Engineer: The target is a calcium-binding protein: MAKSPQNKEAEYEKMLEEATVDCYGEEEEFLGVLCALEDNLKFPFDAIVLVRPVKIVGVDAKKSSLRAGIVMKARIDGCAKEQSAAVFMVDVADKGSENEKWLEWAKWWGRR

The starting antibody Fv, numbered sequentially along each chain, is: VH: QVQLQQSGAELVRPGTSVKISCKASGYTSDEYVSGWVKQRPGHGLEWIGDIISVSGTTNYNEKFKGKATLTADTSSSTAYMQLSSLTSEDSAVYFCATLIDLELYWGQGTTLTVSS VL: DIQMTQSSSSFSVSLGDRTTITCKASEDIGNRLAWFQQKPGNAPRLLISGASNLYTGVPSRFSGSGSGKDYTLSITSLQTEDVATYYCQQYYKLPLTFGGGTKLEIK

Predicted structure:
């Protein structure tokens, strides 16, 4: 049997509860989510942004905010410079990985 | 402000070659990915291929291998597409679409007319 | 190659209405789908990537949805500037391929 949407939603809500323990208000919740991503994502990892292979090398904490959302640091394959990509633009290449789970969780949180 | 300027319209004879340029301005990186798209009336949009500026790495749609050759000149921030052995089927509007700082920009299009 | 089918080549809608444009892929593309808007004489404009992610500067009346092979672009509160041709494009595998386009007209 395929996983039901309610099971995924419940898992994501539990991940959020754990990431935001003792958070007060929207800004602390945001920082909790950001820290959970930094702690659980394994950098670098391969992804696709706007049809191009990139390596995701970190969370861009400086550019991430309640207004801007979660922003990732990316490097286009064959290029040396780091660039910024909104988390919604990042499609993890290794399907089924823990990195994909955490990134899809981040996208789910940003859509709420 | 980033802008892409393509070279002007071309009217050429069958069997010749043409080189279309796409120059970027208003940005500070020499690292970009330039893609090329063909549009003919009634045929929609066709992806030709793309090139990574600094490495020269290309991907081609198999339909355009042998027809299109993509190059890039990072010092002038210009991508090029050469079309060879031109036929009337190559008459189209050609667009460059360039990814700079993970944002997508488009040139204005270059009309190519191949007529005998 | 992955074929992208937009079953309607054109249709007419009234100002202020909600409308949807559909796109079907020949195989599962894992939400690696973009929507473009093109007006006559202009280059295409990216509206949506990843099936549902609104691109920078695109009005919130545009939205995308779908999964697997079946995707939609929705426009709520249609405005005169939304008159254009809309293309879907998959980027799941090379070669990148576009749908045939759907032209949106005002009644």
């Amino acid at each position: 049997m395929a996983k039901s949407p309610q099971n995924k939603e419940a898992e994501y809500e539990k991940m959020l509860e754990e990431a935001t323990v003792d958070c007060y208000g929207e800004e602390e919740e945001f920082l909790g989510v950001l820290c959970a991503l930094e702690d659980n994502l394994k950098f670098p990892f391969d992804a696709i942004v706007l049809v191009r292979p990139v390596k995701i090398v970190g969370v861009d904490a400086k550019k991430s905010s309640l207004r801007a959302g979660i922003v990732m640091k990316a490097r286009i394959d064959g290029c040396a410079k780091e660039q910024s990509a909104a988390v919604f633009m990042v499609d993890v290449a290794d399907k089924g990985s823990e990195n994909e789970k955490w990134l899809e969780w981040a996208k789910w949180w940003g859509r709420r | 402000q980033v802008q892409l300027q393509q070279s002007g319209a071309e009217l050429v004879r069958p069997g010749t070659s043409v080189k279309i340029s796409c120059k970027a301005s208003g940005y500070t990186s020499d690292e970009y990915v330039s893609g090329w798209v063909k549009q003919r009336p009634g045929h929609g949009l066709e992806w030709i291929g793309d090139i990574i500026s600094v490495s020269g790495t290309t991907n081609y749609n198999e339909k355009f291998k042998g027809k299109a050759t993509l190059t890039a000149d990072t010092s002038s921030s210009t991508a090029y597409m050469q079309l060879s052995s031109l036929t009337s089927e190559d008459s189209a509007v050609y667009f460059c679409a360039t990814l700079i700082d993970l944002e997508l920009y488009w040139g204005q299009g270059t009309t190519l007319t191949v007529s005998s | 190659d992955i074929q992208m089918t937009q079953s309607s080549s054109s249709f007419s809608v009234s100002l202020g209405d909600r409308t949807t444009i559909t796109c079907k892929a020949s195989e599962d593309i894992g939400n690696r789908l973009a929507w473009f808007q093109q007006k006559p004489g202009n280059a295409p404009r990216l509206l949506i990537s990843g099936a549902s992610n609104l691109y920078t500067g695109v009005p919130s009346r545009f939205s995308g949805s779908g999964s697997g092979k079946d995707y939609t672009l929705s426009i709520t509160s249609l405005q005169t500037e939304d008159v254009a041709t809309y293309y879907c494009q998959q980027y799941y595998k090379l070669p990148l391929t576009f749908g045939g386009g759907t032209k949106l007209e005002i009644k």

Analyst: All structures and binding outcomes here are computed, not measured.

Engineer: What do VH S29->G, VH L99->F and VL S49->R do together?

Analyst: VH L99 rests against target L50 and R52, while the serines graze K81 (VH) and L50 and M89 (VL). The variant is a poorer predicted binder. No reliable pose emerges, so crowding near target L50 is only a guess.

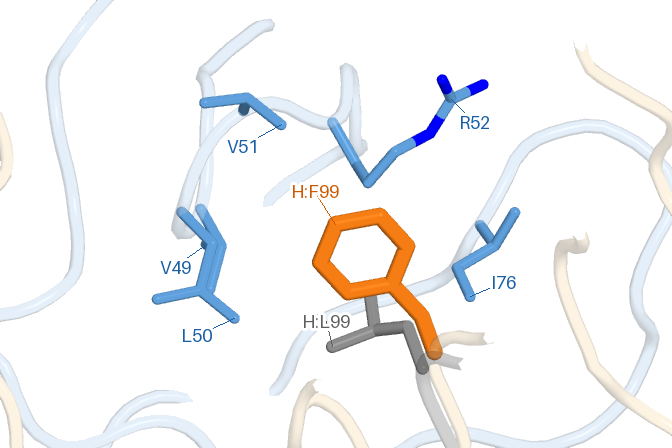
VH L99->F beside target L50 and R52, with the old side chain gray, the new orange and target residues blue. Throughout, dashed lines are the polar contacts of just the one model drawn; some don't hold up in repeat predictions, and the text doesn't count them.

Engineer: What about VH D50->W with VL R32->Y?

Analyst: VH D50 forms a salt bridge with target R52; VL R32 forms one with D91 and touches I48. The predicted loss is large. The pose is uncertain, but neither aromatic can preserve its position's charge pair.

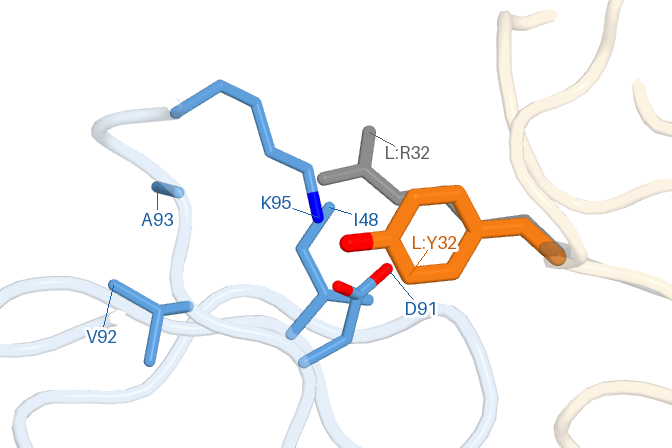
VL R32->Y overlaid on the baseline pose, near target I48, D91 and K95.

Engineer: And VH I52->Y with VH I100->T?

Analyst: VH I52 lies against target R52, and VH I100 brushes Q83. Predicted binding falls sharply. Tyrosine may be too bulky here, though no dependable pose supports that.

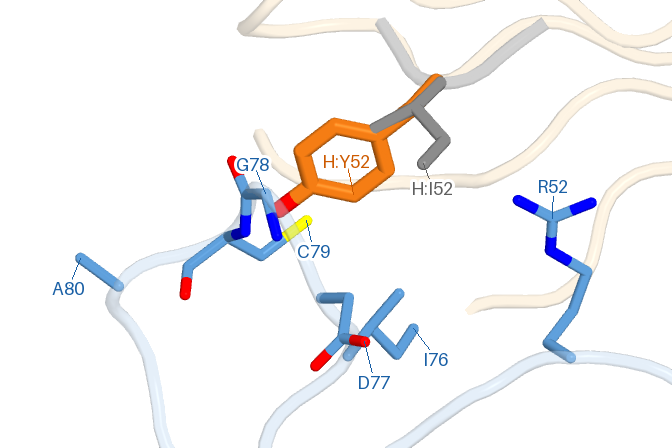
VH I52->Y overlaid on the baseline pose, near target R52 and I76.

Engineer: How do VH L102->F and VL R32->M fare?

Analyst: VH L102, in CDR-H3, contacts target V49, I76, Q83 and A85, with a backbone hydrogen bond to Q83. VL R32 pairs with D91 but sits near the positive K95. This is a predicted gain, and becomes the baseline.

Phenylalanine loses that hydrogen bond but also reaches target V54, A74 and S84, plausibly filling a largely hydrophobic patch better. Methionine still touches I48 and D91, shedding both salt bridge and repulsion, and the VL G30 backbone now bonds to K95. Either mutation could be responsible.

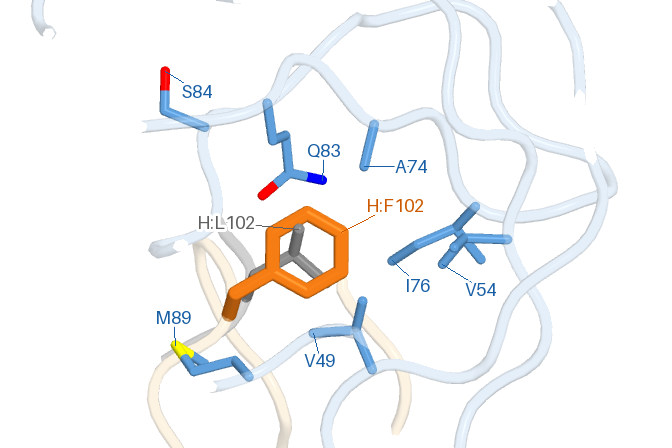
VH L102->F among target V49, V54, A74 and I76.

Engineer: What happens with VH S55->L and VH L99->Q?

Analyst: VH S55 skims target G78, and VH L99 contacts L50 and R52. A predicted loss follows. Leucine covers G78 and C79, and glutamine bonds to the V49 backbone but leaves R52, while VH V33 loses I76. The lost packing may outweigh the additions.

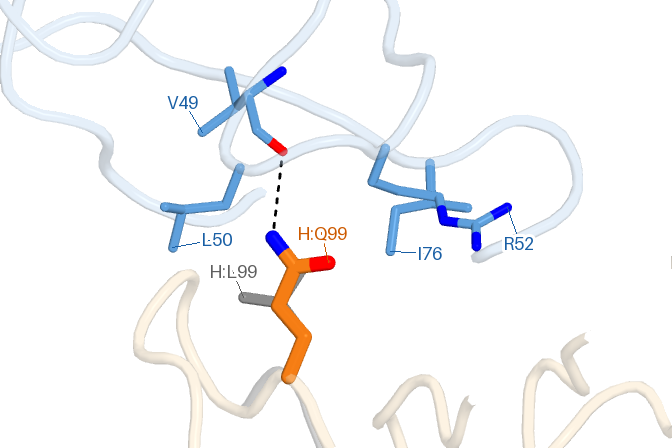
VH L99->Q near target V49, L50 and R52.

Engineer: Suppose we combine VH Y32->W and VL N53->R?

Analyst: VH Y32 has no lasting contact; VL N53 touches target F88 and hydrogen-bonds to its backbone. The pair makes a poorer predicted binder. Tryptophan remains uninvolved. Arginine keeps F88 and adds M89 and a D91 salt bridge, but approaches K107, where repulsion may offset those additions.

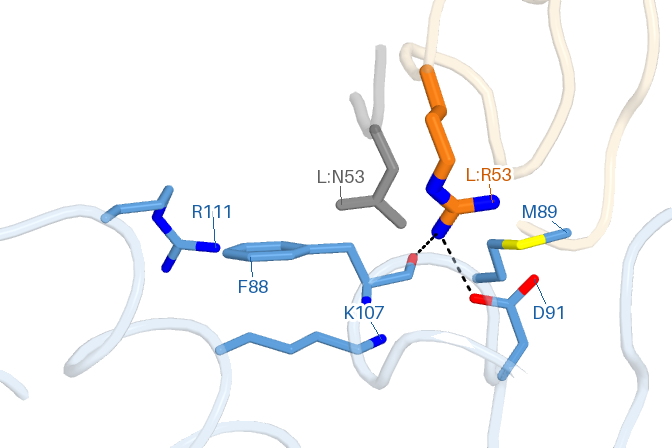
VL N53->R near target F88, D91 and K107.

Engineer: What of VH I52->V with VH F102->W?

Analyst: VH I52 leans on target R52, and VH F102 occupies the hydrophobic patch. This gives a predicted loss. Valine only grazes its neighbors. Tryptophan reaches M89 and bonds to the S84 backbone, but VH D101 loses its backbone bond to Q83, so the larger ring may displace the loop.

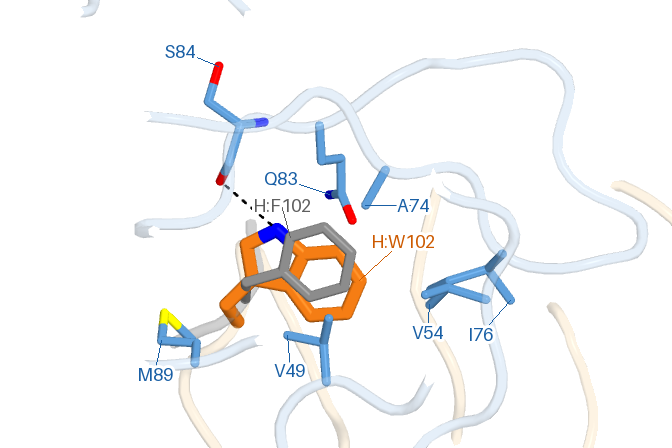
VH F102->W among target V49, I76, S84 and M89.

Engineer: How about VL G30->D, VL M32->D and VL G50->H?

Analyst: VL G30 bonds to target K95, VL M32 contacts I48 and D91, and VL G50 lightly meets D91. The variant is a much poorer predicted binder. Its pose is unresolved, but added acids near target D91 could repel it.

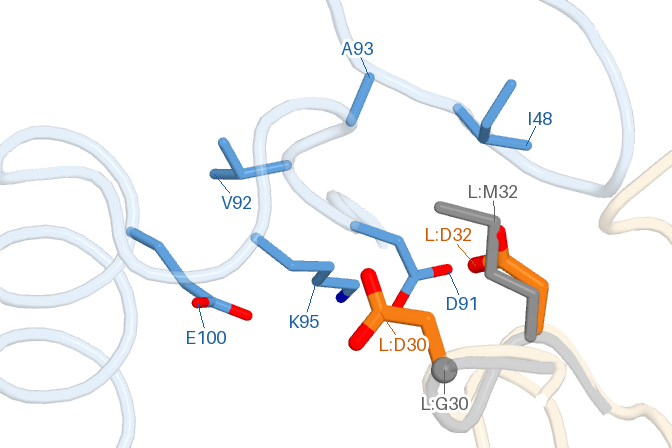
VL M32->D and G30->D overlaid on the baseline pose, near target D91 and K95.

Engineer: And VH D30->T, VH E31->D and VL M32->R?

Analyst: VH D30 pairs with target K81. VH E31 touches C79 and K81 and bonds to the A80 and K81 backbone, while VL M32 lies on I48 and D91. The result is a predicted loss.

Threonine forfeits the salt bridge, and the shorter aspartate misses A80. Arginine regains its D91 pairing but also its closeness to K95, and the bonds from VL G30 to K95 and VL Y91 to D91 disappear. Either chain could account for the decline.

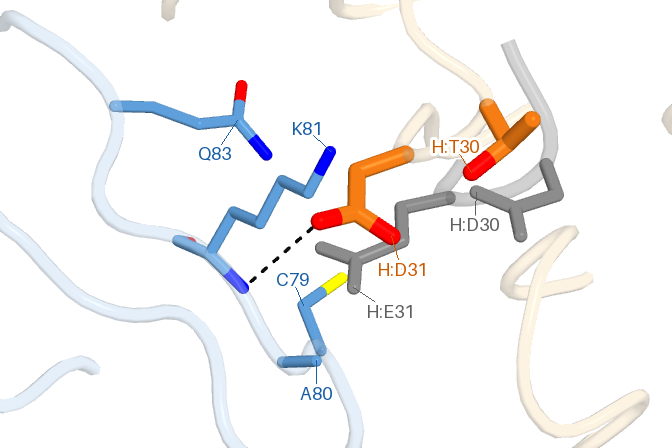
VH E31->D and D30->T beside target C79, A80 and K81.

Engineer: What comes of VH E31->W with VH I52->A?

Analyst: VH E31 holds the target's C79 to K81 stretch, and VH I52 meets R52. A large predicted loss results, without a trustworthy pose. Tryptophan may crowd that stretch, or alanine may leave a gap.

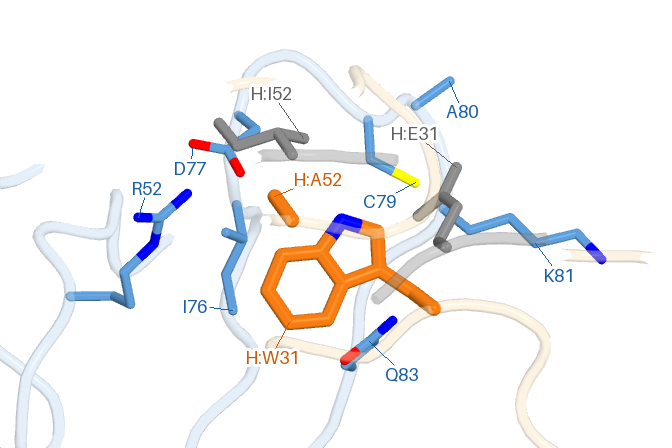
VH E31->W and I52->A near target R52, C79 and K81.

Engineer: What about VH D30->E, VH D101->T and VH F102->I?

Analyst: These residues respectively pair with target K81, bond to Q83 and fill the hydrophobic patch. Predicted binding drops steeply. No pose is convincing, though branched isoleucine may fit the patch less well than a flat ring.

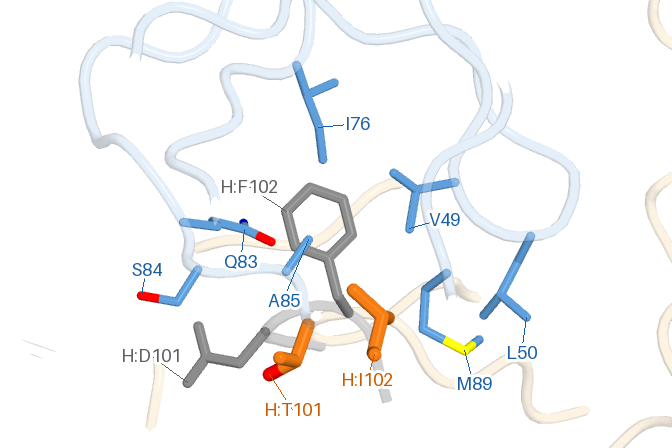
VH F102->I and D101->T near target V49, I76 and Q83.

Engineer: And VH L99->N with VH D101->Q?

Analyst: VH L99 sits against target L50 and R52, and the VH D101 backbone bonds to Q83. This is a far poorer predicted binder, with no settled pose. Every replacement of VH L99 has accompanied a loss, hinting that leucine suits this spot, though none came alone.

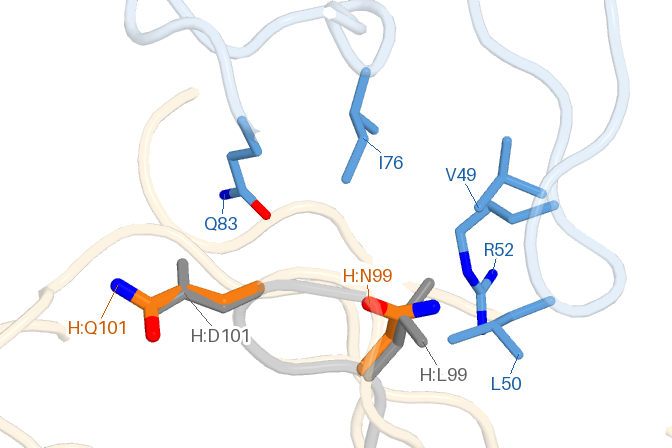
VH L99->N and D101->Q near target L50, R52 and Q83.

Engineer: How do VH I100->V and VH D101->G compare?

Analyst: Both old residues meet target Q83, VH I100 faintly and VH D101 through its backbone. Predicted binding is essentially unchanged, so the baseline stays. Valine loses contact and glycine only brushes Q83, suggesting neither original side chain is essential.

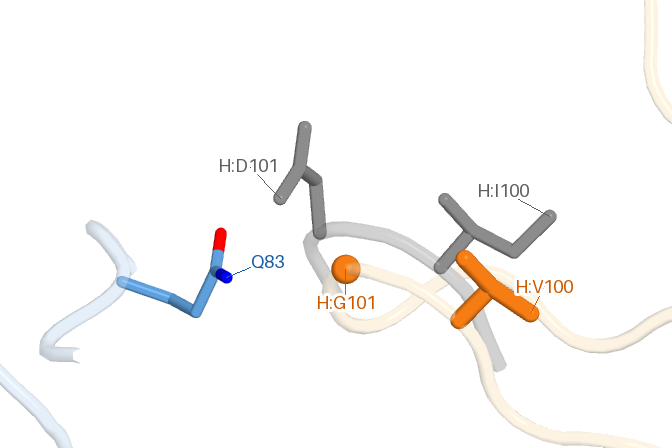
VH D101->G and I100->V beside target Q83.

Engineer: What do VH Y27->H, VH I52->V and VH N59->Q give?

Analyst: VH Y27 makes no persistent contact, VH I52 rests on target R52, and VH N59 grazes it. They yield a better predicted binder, the new baseline. Histidine stays off the target and the other two touch it only lightly, so the contacts don't explain the gain. Valine's success in this company does point toward tryptophan in the earlier loss with VH F102->W.

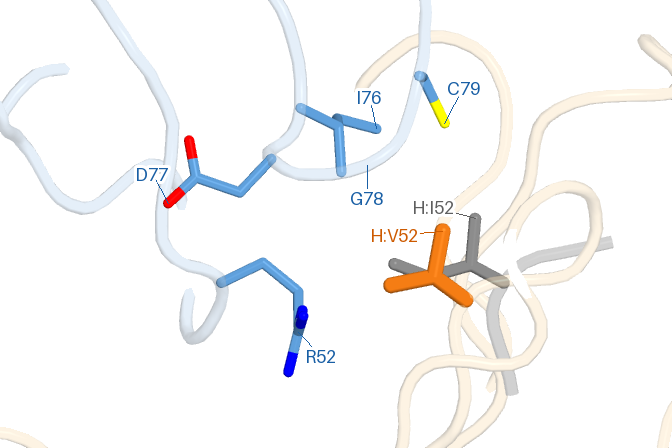
VH I52->V near target R52, D77, G78 and C79.

Engineer: What about VH L104->R, VL N53->S and VL Q89->N?

Analyst: VH L104 skims target L50, VL N53 touches and bonds to F88, and VL Q89 grazes V51. The outcome is a predicted loss. Arginine bonds to the L50 backbone and asparagine still grazes V51. Serine keeps the F88 bond without the packing, while VH D101 loses a K81 salt bridge and VL M32 leaves K95; any of these could contribute.

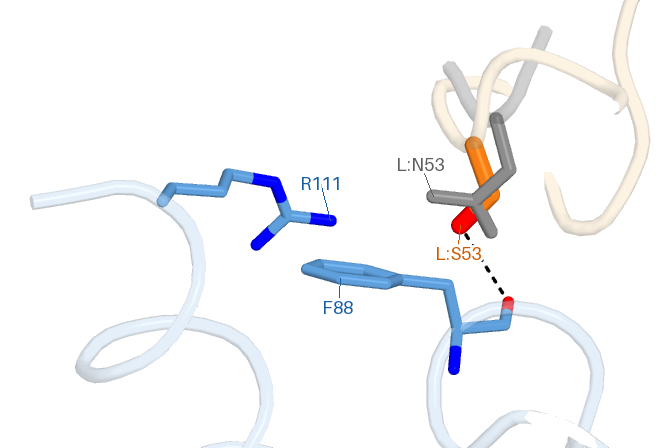
VL N53->S beside target F88 and R111.

Engineer: And VH E31->V with VL L96->G?

Analyst: VH E31 engages target C79, A80 and K81, while VL L96 has only marginal contact with V51. The predicted gain is large, and both are kept.

Valine instead touches target Q83 and bonds to it through its backbone. Glycine makes no steady contact, but VH W47 and VH Q59 now reach V51, and VH V52 meets I76. Some packing by VH V33, VH V54 and VH L99 disappears. Removing the leucine may let the target settle differently, though neither mutation is isolated.

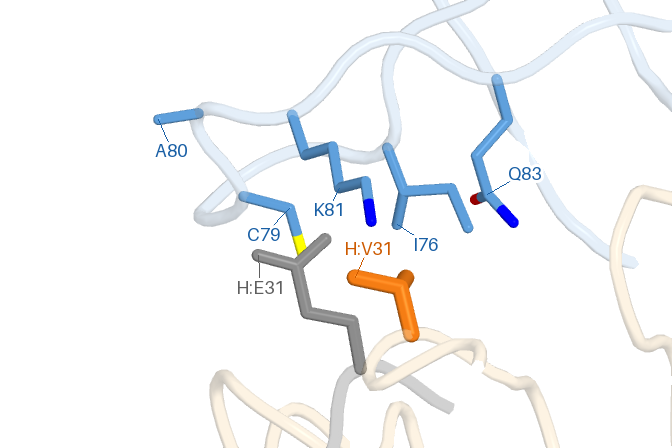
VH E31->V near target C79, K81 and Q83.

Engineer: Which design is best overall?

Analyst: That variant, a far better predicted binder than the start, with a confidently modelled interface. It carries VH Y27->H, E31->V, I52->V, N59->Q and L102->F, plus VL R32->M and L96->G: VH: QVQLQQSGAELVRPGTSVKISCKASGHTSDVYVSGWVKQRPGHGLEWIGDIVSVSGTTQYNEKFKGKATLTADTSSSTAYMQLSSLTSEDSAVYFCATLIDFELYWGQGTTLTVSS VL: DIQMTQSSSSFSVSLGDRTTITCKASEDIGNMLAWFQQKPGNAPRLLISGASNLYTGVPSRFSGSGSGKDYTLSITSLQTEDVATYYCQQYYKLPGTFGGGTKLEIK

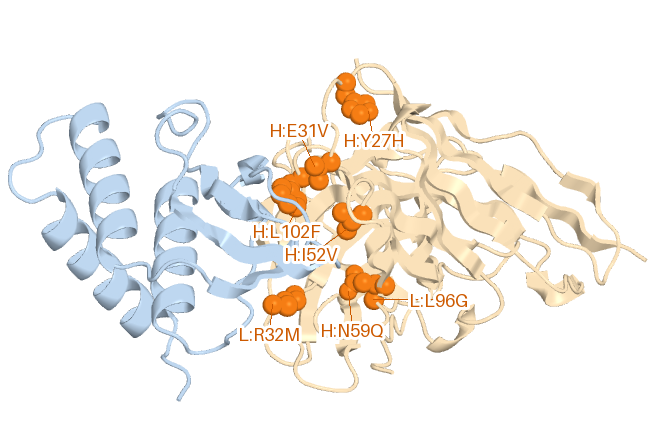
The final complex, with the target pale blue, the binder pale orange and mutated side chains as orange spheres.

Engineer: What does this target want from a binder?

Analyst: The predictions favor phenylalanine at VH 102 on the target's V49, V54, A74, I76 and A85 patch, and an acid at VH 50 opposite R52. They favor compact valines at VH 31 and VH 52, and glycine at VL 96, with VH W47, VH Q59 and VL Y91 around target V51. Neutral methionine at VL 32 suits the oppositely charged D91 and K95, while VL N53 and VL Y55 hold F88 and M89.

With the caveat that mutations came in groups, the predictions discourage tryptophan at VH 31, 50 or 102, replacing VH L99, acids beside target D91, and arginines that reach D91 while approaching a target lysine.